# Reading the interface of a MopA minibinder

The surface this binder covers on MopA, a molybdenum-pterin-binding protein from Candidatus Brocadiales, runs across several helices and the loops beside them. It mixes oily side chains, charged groups and exposed backbone. The binder is a 74-residue helical miniprotein, and each design makes one or more replacements in the running best. All structures and binding changes here are computed, and none has been checked by measurement.

The target sequence, which may be one domain of MopA: MFVTHFCFYNRYSFYLTPLCQYRYNASGLMKVKFKIWMEQDGSVAFAEGRRMLLEAVDRLGSLNAAAKELGMSYRAAWGKIKATEKTLGMKLLDVTTGGKGGGGAKLTREARELVSFYNSYMQKISLIAEKEFKLMFKQK

The starting binder: PPLAEARRLYQALYDIETGKGDNRPVAVMRRANALLRAVQRARRRARRRARRGEPVEEATFILAGLFEYLENTL

Predicted starting complex, target first:
């Protein structure tokens, strides 16, 4: 039994990555797995890691705390946020307690909407992908 | 050896993506970020070896693919 990863390339990209491999598992049902990230003008705009980072900031009230939770440096977390801000032309964090990097941070309205959109989109696409896989790839 | 290192890092990503080990979302993300750092270090080492004329083309190719994937998904 193969485990097959399906990746597609387009402007709003699914990728067939060179790291996807067929997996032989005689004891299990075949399942489809995939990753989605959004790009704009050839730059990554938003992805699962950045979504998790923003959710951690929302929960913890601090970019530094969120970075620590996810096993990344503060500088790396800041860089990811700034890259998304630049690509999308929007602010994602409000620094409301006095200091860059040391004080509190809250998600902007735009950041909350982006996270909500990504989660809703992923939930809907996952259900569709699973349904279509079962219909098109009959397990006999 | 650079190729063996690249292949070990590739295997680490494969293990993450196929659900081996602790699959709590935070644990997965911590391993993915650690893997990204290891790939970056390996890429720097491969560049230094290439400047010395060592044959690192296959390792460089593998490491570049790992880096691109992790950067795109994290």
């Amino acid at each position: 039994m193969f485990v097959t990863h399906f990746c597609f390339y387009n402007r709003y990209s699914f990728y067939l990555t060179p790291l996807c491999q067929y997996r032989y598992n005689a004891s299990g049902l075949m399942k489809v797995k995939f990753k989605i990230w959004m790009e704009q003008d050839g730059s990554v705009a938003f992805a699962e890691g950045r979504r998790m980072l923003l959710e951690a900031v929302d929960r913890l009230g601090s970019l530094n705390a969120a970075a620590k939770e996810l096993g990344m440096s503060y500088r790396a977390a800041w860089g990811k946020i700034k890259a998304t801000e630049k690509t999308l032309g929007m602010k994602l964090l409000d620094v409301t307690t006095g200091g860059k990097g040391g004080g509190g941070a809250k998600l902007t309205r735009e950041a909350r909407e982006l996270v909500s959109f990504y989660n809703s989109y992923m939930q809907k696409i996952s259900l569709i992908a699973e349904k279509e896989f079962k219909l098109m790839f009959k397990q006999k | 050896p650079p190729l063996a290192e690249a292949r070990r890092l590739y295997q680490a990503l494969y293990d993450i993506e196929t659900g081996k080990g602790d699959n709590r979302p935070v644990a997965v993300m911590r391993r993915a970020n650690a893997l990204l750092r290891a790939v970056q270090r390996a890429r720097r080492r491969a560049r230094r070896r290439a400047r010395r004329g060592e044959p690192v083309e296959e390792a460089t190719f593998i490491l570049a693919g790992l880096f691109e994937y992790l950067e795109n998904t994290l």

## The binder's tail and second helix

The predicted effect of L74E on binding, judged against the starting binder, is a large reduction. The binder's last residue, Leu74, makes a backbone hydrogen bond with the target's Arg50, while the glutamate version finds no reliable placement. Glutamate has the same backbone, so that contact does not explain the loss.

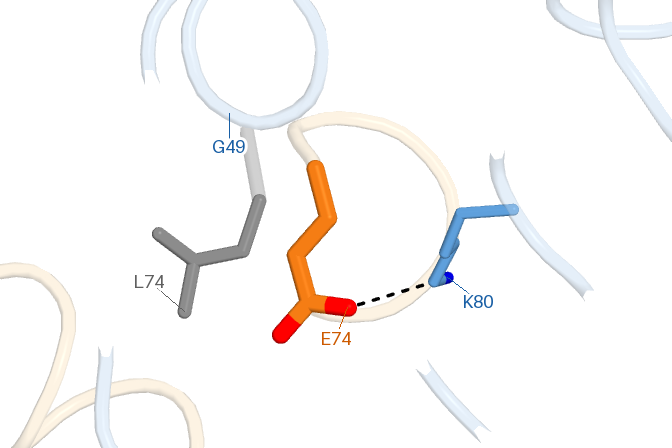
L74E near the target's Gly49 and Lys80, with the old side chain gray, the new one orange and target residues blue. Here and below, any dashes link polar atoms that lie close in one sampled model; a bond that most other predictions lack is treated as absent in the text.

The M29Q form is predicted to perform on a par with the running best, which stays in place. On the binder's second helix, Met29 rests against the target's Gly49, Met52 and Leu70. Glutamine, uncharged and similar in length, keeps the Met52 and Leu70 contacts, and the binder's Leu74 gains a backbone hydrogen bond to the target's Arg50.

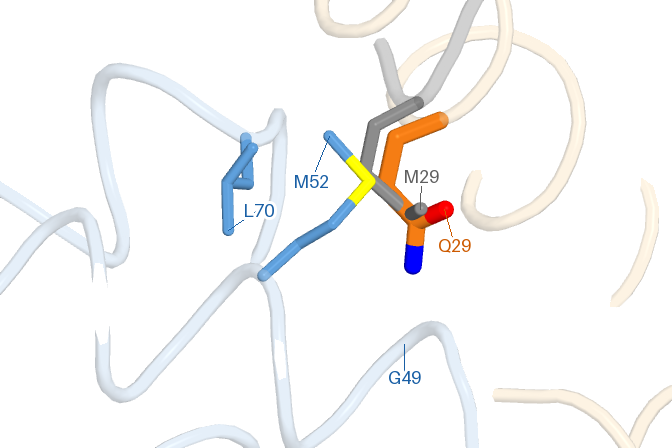
M29Q beside the target's Gly49, Met52 and Leu70.

R30L renders the binder far less sticky in the prediction. Arg30 hydrogen-bonds to the backbone of the target's Lys68 and Glu69 and lies against Leu70 and Gly71. A target helix ends here, and helix ends typically expose carbonyl oxygens that suit arginine. Leucine's side chain cannot bond to them, which may be why no dependable pose emerges.

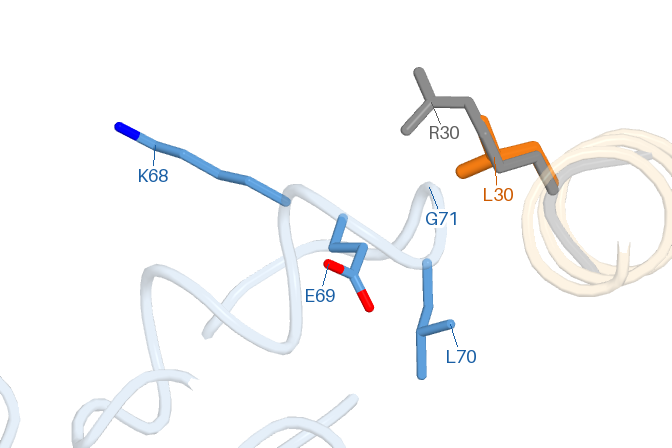
R30L laid onto the earlier pose, with the target's Lys68, Glu69, Leu70 and Gly71.

The computed outcome of R37E for engagement of the target is a heavy loss, with the pose left uncertain. The binder's Arg37 hydrogen-bonds to the backbone of the target's Gly71. Glutamate reverses the charge and removes a hydrogen-bond donor, probably a poor match for a backbone oxygen.

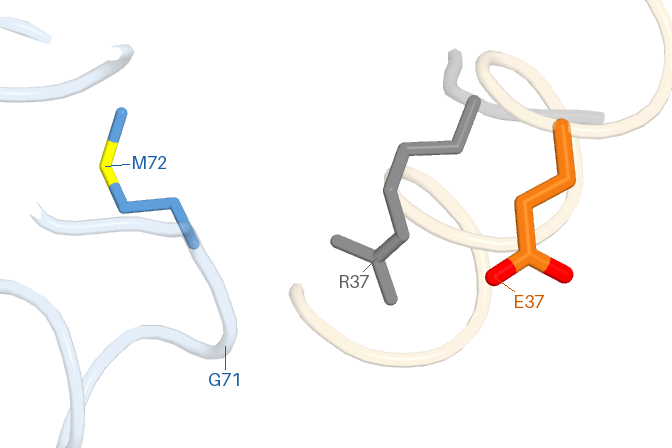
R37E laid onto the earlier pose, near the target's Gly71 and Met72.

Together, M29W, R30I and L66I sharply reduce predicted binding, and no trustworthy complex forms. The binder's Leu66 has no steady target contact, but tryptophan adds bulk at Met29's site and isoleucine removes Arg30's hydrogen bonds. The latter could suffice, given R30L, though the effects are not separated.

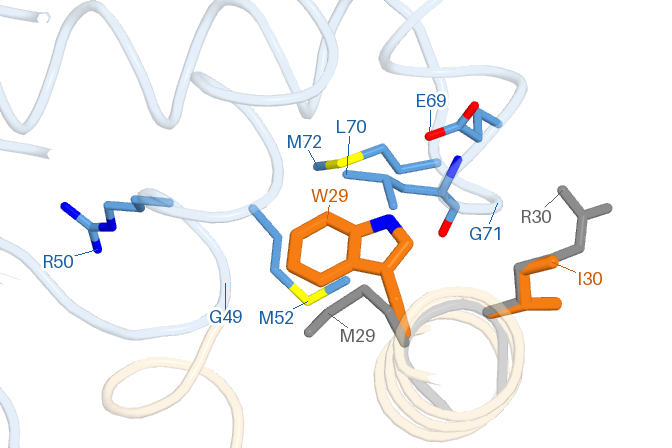
M29W and R30I laid onto the earlier pose, with target residues including Met52, Glu69 and Leu70.

## The flanking helices and the chain's end

The form with M29E and Y69K is predicted to perform far worse than the running best. The binder's Met29 touches the target's Met52 and Leu70, and its third-helix Tyr69 touches the target's Leu19. Both replacements put charge beside oily residues, so either might account for the unresolved pose.

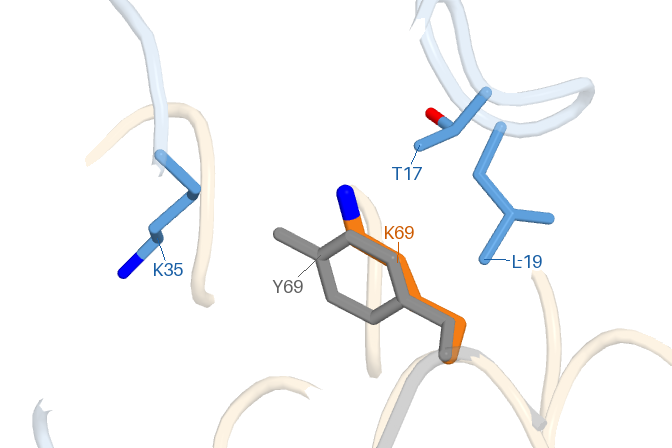
Y69K laid onto the earlier pose, near the target's Thr17, Leu19 and Lys35.

E17M with V26I leaves the modelled binder less sticky and its placement doubtful. On the first helix, Glu17 forms a salt bridge with the target's Lys35 and a backbone hydrogen bond to Lys33. Methionine cannot keep that charge pairing. Isoleucine also enlarges the binder's Val26, which sits against the target's Glu69 and Leu70, so the cause is ambiguous.

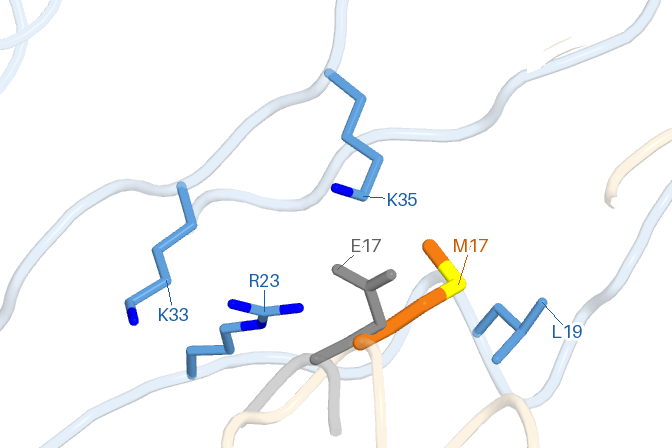
E17M among the target's Leu19, Arg23, Lys33 and Lys35.

For L74Y, the predicted outcome is an improvement, and this design becomes the running best. In place of leucine's backbone bond with the target's Arg50, tyrosine hydrogen-bonds to Lys35 and makes a backbone bond to Lys80. The pose shifts, taking the binder's Asn72 and Thr73 off the target's Trp37. Tyrosine's long reach and polar tip plausibly repay that cost.

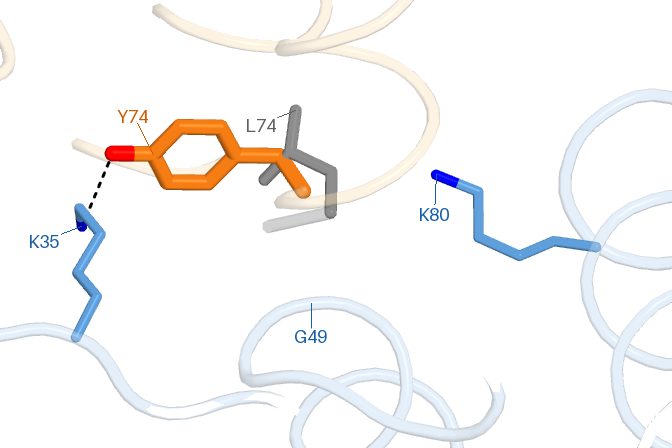
L74Y with the target's Lys35, Gly49 and Lys80.

The computed effect of N33Q is neutral, so it is not kept. The binder's Asn33 hydrogen-bonds to the backbone of the target's Leu70 and touches Gly71, whereas the longer glutamine drops the bond and lies along Gly71 and Met72. As the pose moves, the binder's Glu71 gains a salt bridge with the target's Lys80, while its Thr73 and Tyr74 lose contacts. The trades appear to cancel.

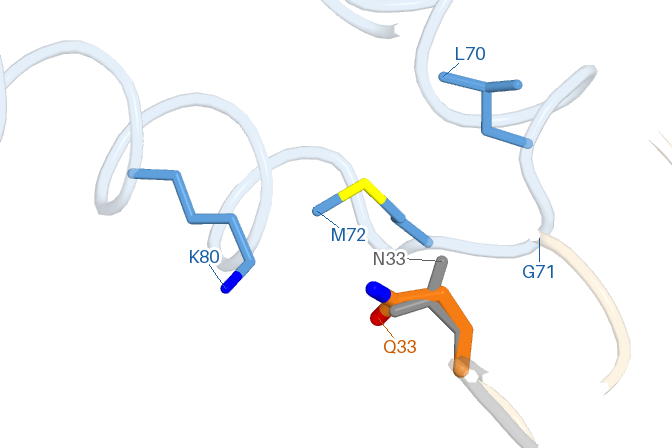
N33Q near the target's Leu70, Gly71, Met72 and Lys80, with the old binder laid onto the new pose.

A design combining P1S, N33Q and T73I is predicted to outperform the running best, and all three replacements carry forward. Position 1 has no steady contact, and Gln33 again meets the target's Gly71 and Met72. In a shifted pose, binder position 73 moves from the target's Lys35 to Trp37 while keeping its backbone bond with Gly49. Oily isoleucine against an aromatic ring is a likely source of the gain, although T73I is never tried alone.

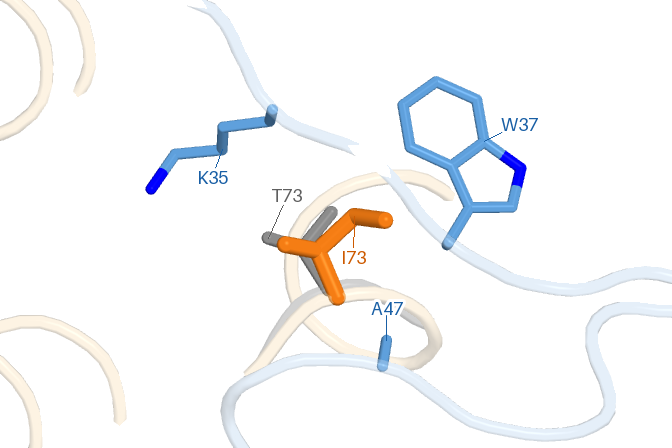
T73I beside the target's Lys35, Trp37 and Ala47.

N23S with E71D makes the binder stickier in the model, and both join the running best. Loop position 23 makes no lasting target contact either way. The binder's Glu71 has a backbone hydrogen bond to the target's Lys80, and aspartate adds a salt bridge to it, though Glu17 and Val26 on the binder lose some packing. The shorter acid may position its charge better, but the serine could also contribute.

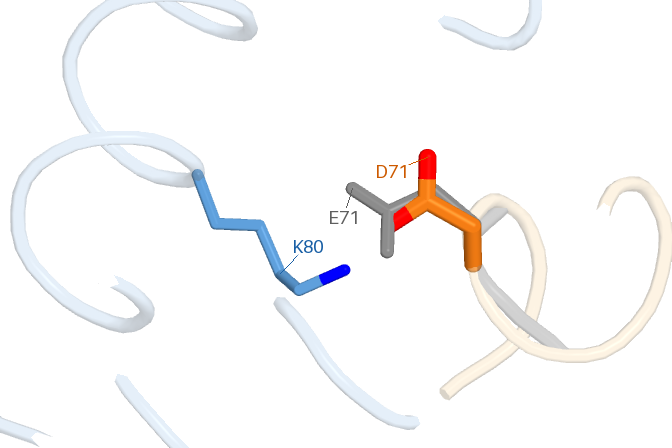
E71D and the target's Lys80, with the old binder laid onto the new pose.

The predicted outcome of Y69W is essentially no change, and tyrosine stays. The binder's Tyr69 now only grazes the target's Lys35, while tryptophan settles against Lys35 and Trp37 in an altered pose. The contacts do not explain why the extra packing brings no benefit.

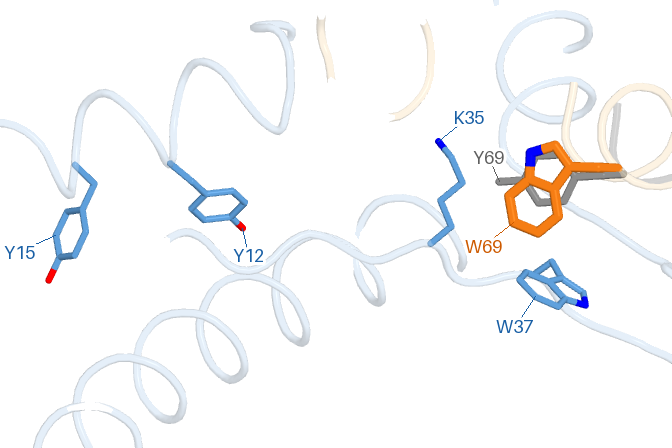
Y69W among the target's Tyr12, Tyr15, Lys35 and Trp37.

## The first helix and its partners across the interface

The effect of L13W with M29E is a large drop in predicted binding. Binder position 13 makes no steady target contact as either residue. Glu29 still meets the target's Met52 and Leu70 but leaves Gly49, and the shifted binder loses the salt bridge from its Asp71 to the target's Lys80. Since glutamine is tolerated at 29, burying a charge is a reasonable suspect, though the tryptophan may also disturb the fold.

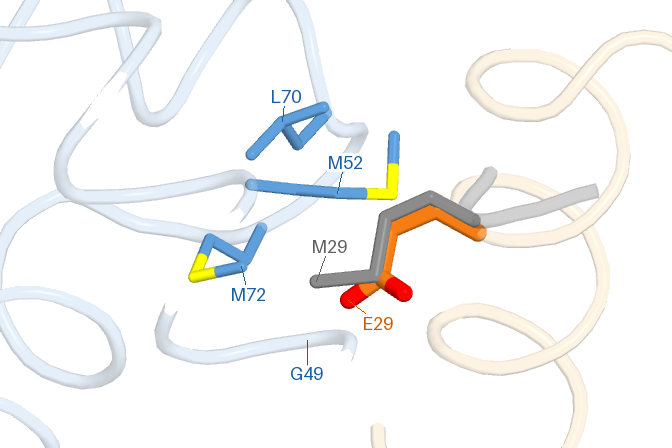
M29E with the target's Gly49, Met52, Leu70 and Met72.

The Y10F, E17G and M29D form fares far worse than the running best in the prediction, with no convincing pose. The binder's Tyr10 only brushes the target's Tyr15 and Pro18. More may be at stake at 17, where glycine removes the salt bridge to the target's Lys35 and tends to weaken helices, and at 29, where aspartate brings charge to an oily patch.

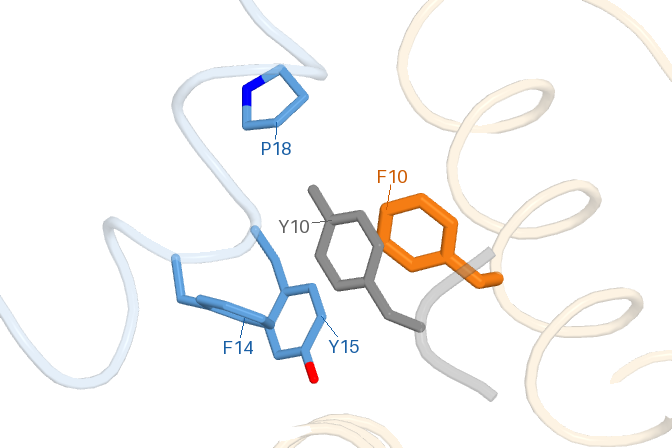
Y10F laid onto the earlier pose, near the target's Phe14, Tyr15 and Pro18.

Y10D, E17F and V26Y leave the binder much less sticky by computation. The pose changes, and Asp10 has no steady contact. Phe17 leans on the target's Lys35 but cannot pair with its charge. Where the binder's Val26 fits against the target's Leu70, the larger tyrosine merely skims Met52, Glu69 and Leu70. Any of these could contribute.

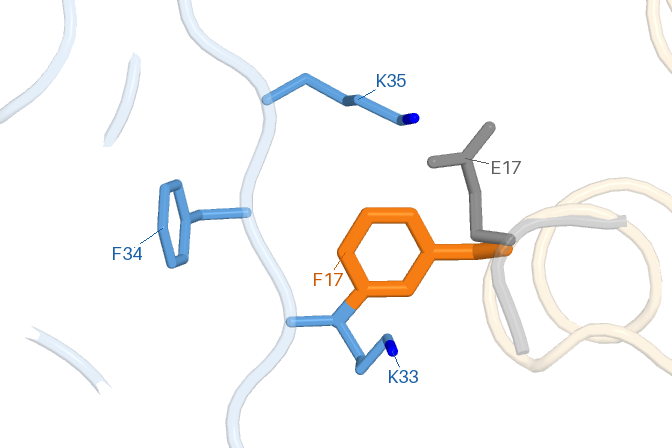
E17F near the target's Lys33, Phe34 and Lys35, with the old binder laid onto the new pose.

For Y10L with D71Q, the expected outcome is a loss of engagement. Leu10 gives up tyrosine's faint contacts as the pose shifts. The binder's Gln71 retains the backbone bond to the target's Lys80 but has no charge for the salt bridge, which seems the likelier cause.

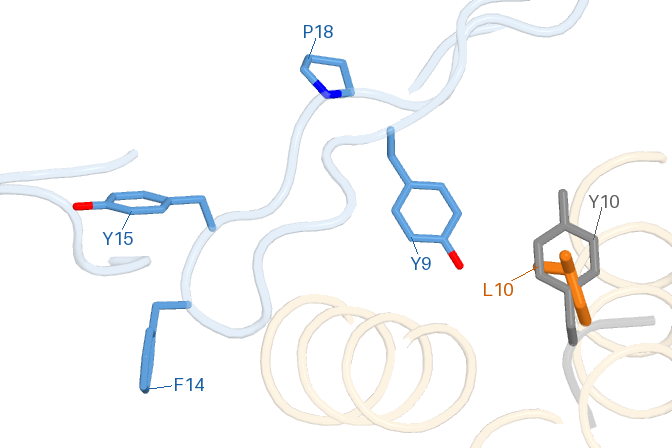
Y10L near the target's Tyr9, Phe14, Tyr15 and Pro18.

The predicted effect of Y14Q, Q33M and I73E is a steep reduction. The binder's Tyr14 lies against the target's Pro18 and Arg23 and hydrogen-bonds to the latter, and glutamine keeps none of this. Met33 preserves the contacts at its position. Glu73 holds the backbone bond with the target's Gly49 but abandons Lys35 and Trp37, and the binder's Tyr74 loses its bond to Lys35 in the new pose. The losses at 14 and 73 may both matter.

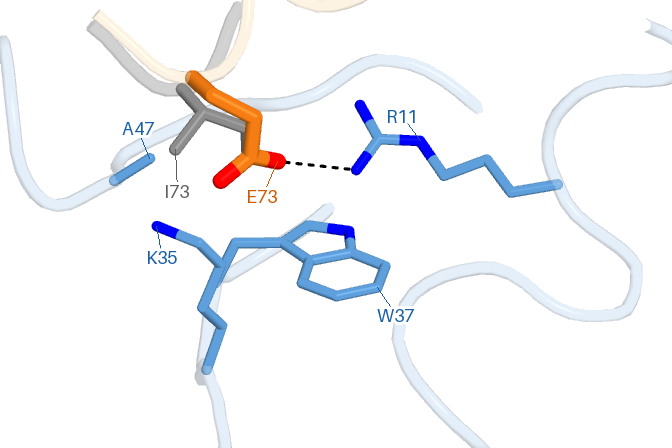
I73E among the target's Arg11, Lys35, Trp37 and Ala47.

With T18F, K20W and M29E, the design is predicted to perform far below the running best. The binder shifts, with Phe18 reaching the target's Phe8 instead of grazing Lys33, and Trp20 making light new contact with Arg23 and Asn25. Glu29 again sits against the target's Met52 and Leu70 without Gly49. Its charge is a plausible culprit, though not an isolated one.

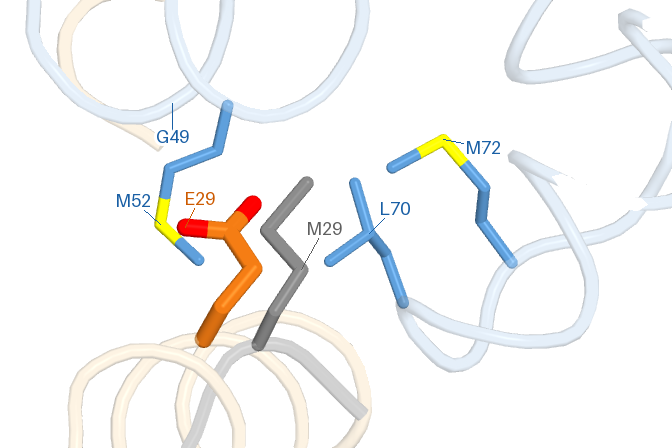
M29E beside the target's Gly49, Met52, Leu70 and Met72.

A12E, D71E and Y74L render the modelled binder far less sticky. Position 12 has no steady contact before or after. Glu71 loses the salt bridge to the target's Lys80, Leu74 cannot hydrogen-bond to Lys35, and the displaced binder's Ile73 lets go of the target's Gly49. Undoing these polar links probably explains much of the decline.

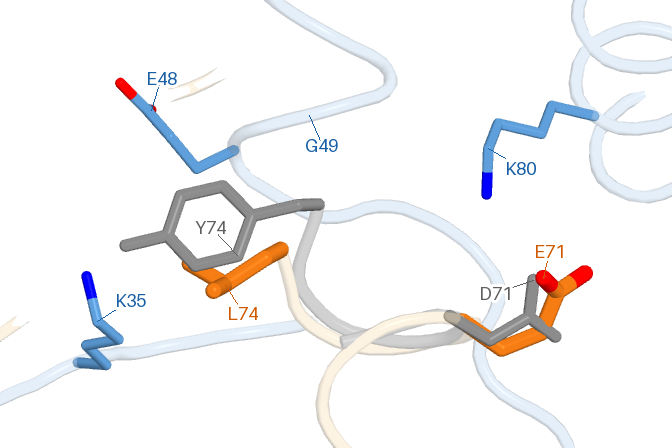
Y74L and D71E with the target's Lys35, Glu48, Gly49 and Lys80.

## The whole interface

The best design overall carries P1S, N23S, N33Q, E71D, T73I and L74Y. It has a confidently modelled interface and is predicted to bind far better than the starting binder.

Its sequence: SPLAEARRLYQALYDIETGKGDSRPVAVMRRAQALLRAVQRARRRARRRARRGEPVEEATFILAGLFEYLDNIY

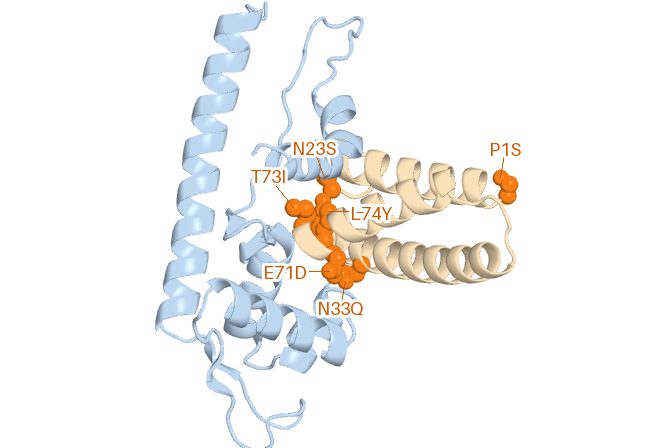
The final complex, with the target pale blue, the binder pale orange and side chains that differ from the start as orange spheres.

On the binder's second helix, the predictions favor arginines at 30 and 37, which bond to the target's backbone from Lys68 to Gly71. They also favor an uncharged methionine or glutamine at 29, against the target's Met52 and Leu70. Position 33 accepts either amide.

At the binder's far end, they favor aspartate at 71 for the target's Lys80, isoleucine at 73 for Trp37, and tyrosine at 74 for Lys35. Of these, only the tyrosine's benefit is shown alone. Combined replacements also suggest keeping the binder's Tyr14 for the target's Pro18 and Arg23, its Glu17 for Lys35, and its compact Val26 for Leu70.

The clearest things to avoid are leucine at binder position 30 and glutamate at 37 or 74. Acids at 29 or 73 also look unfavorable, although they appear only alongside other replacements.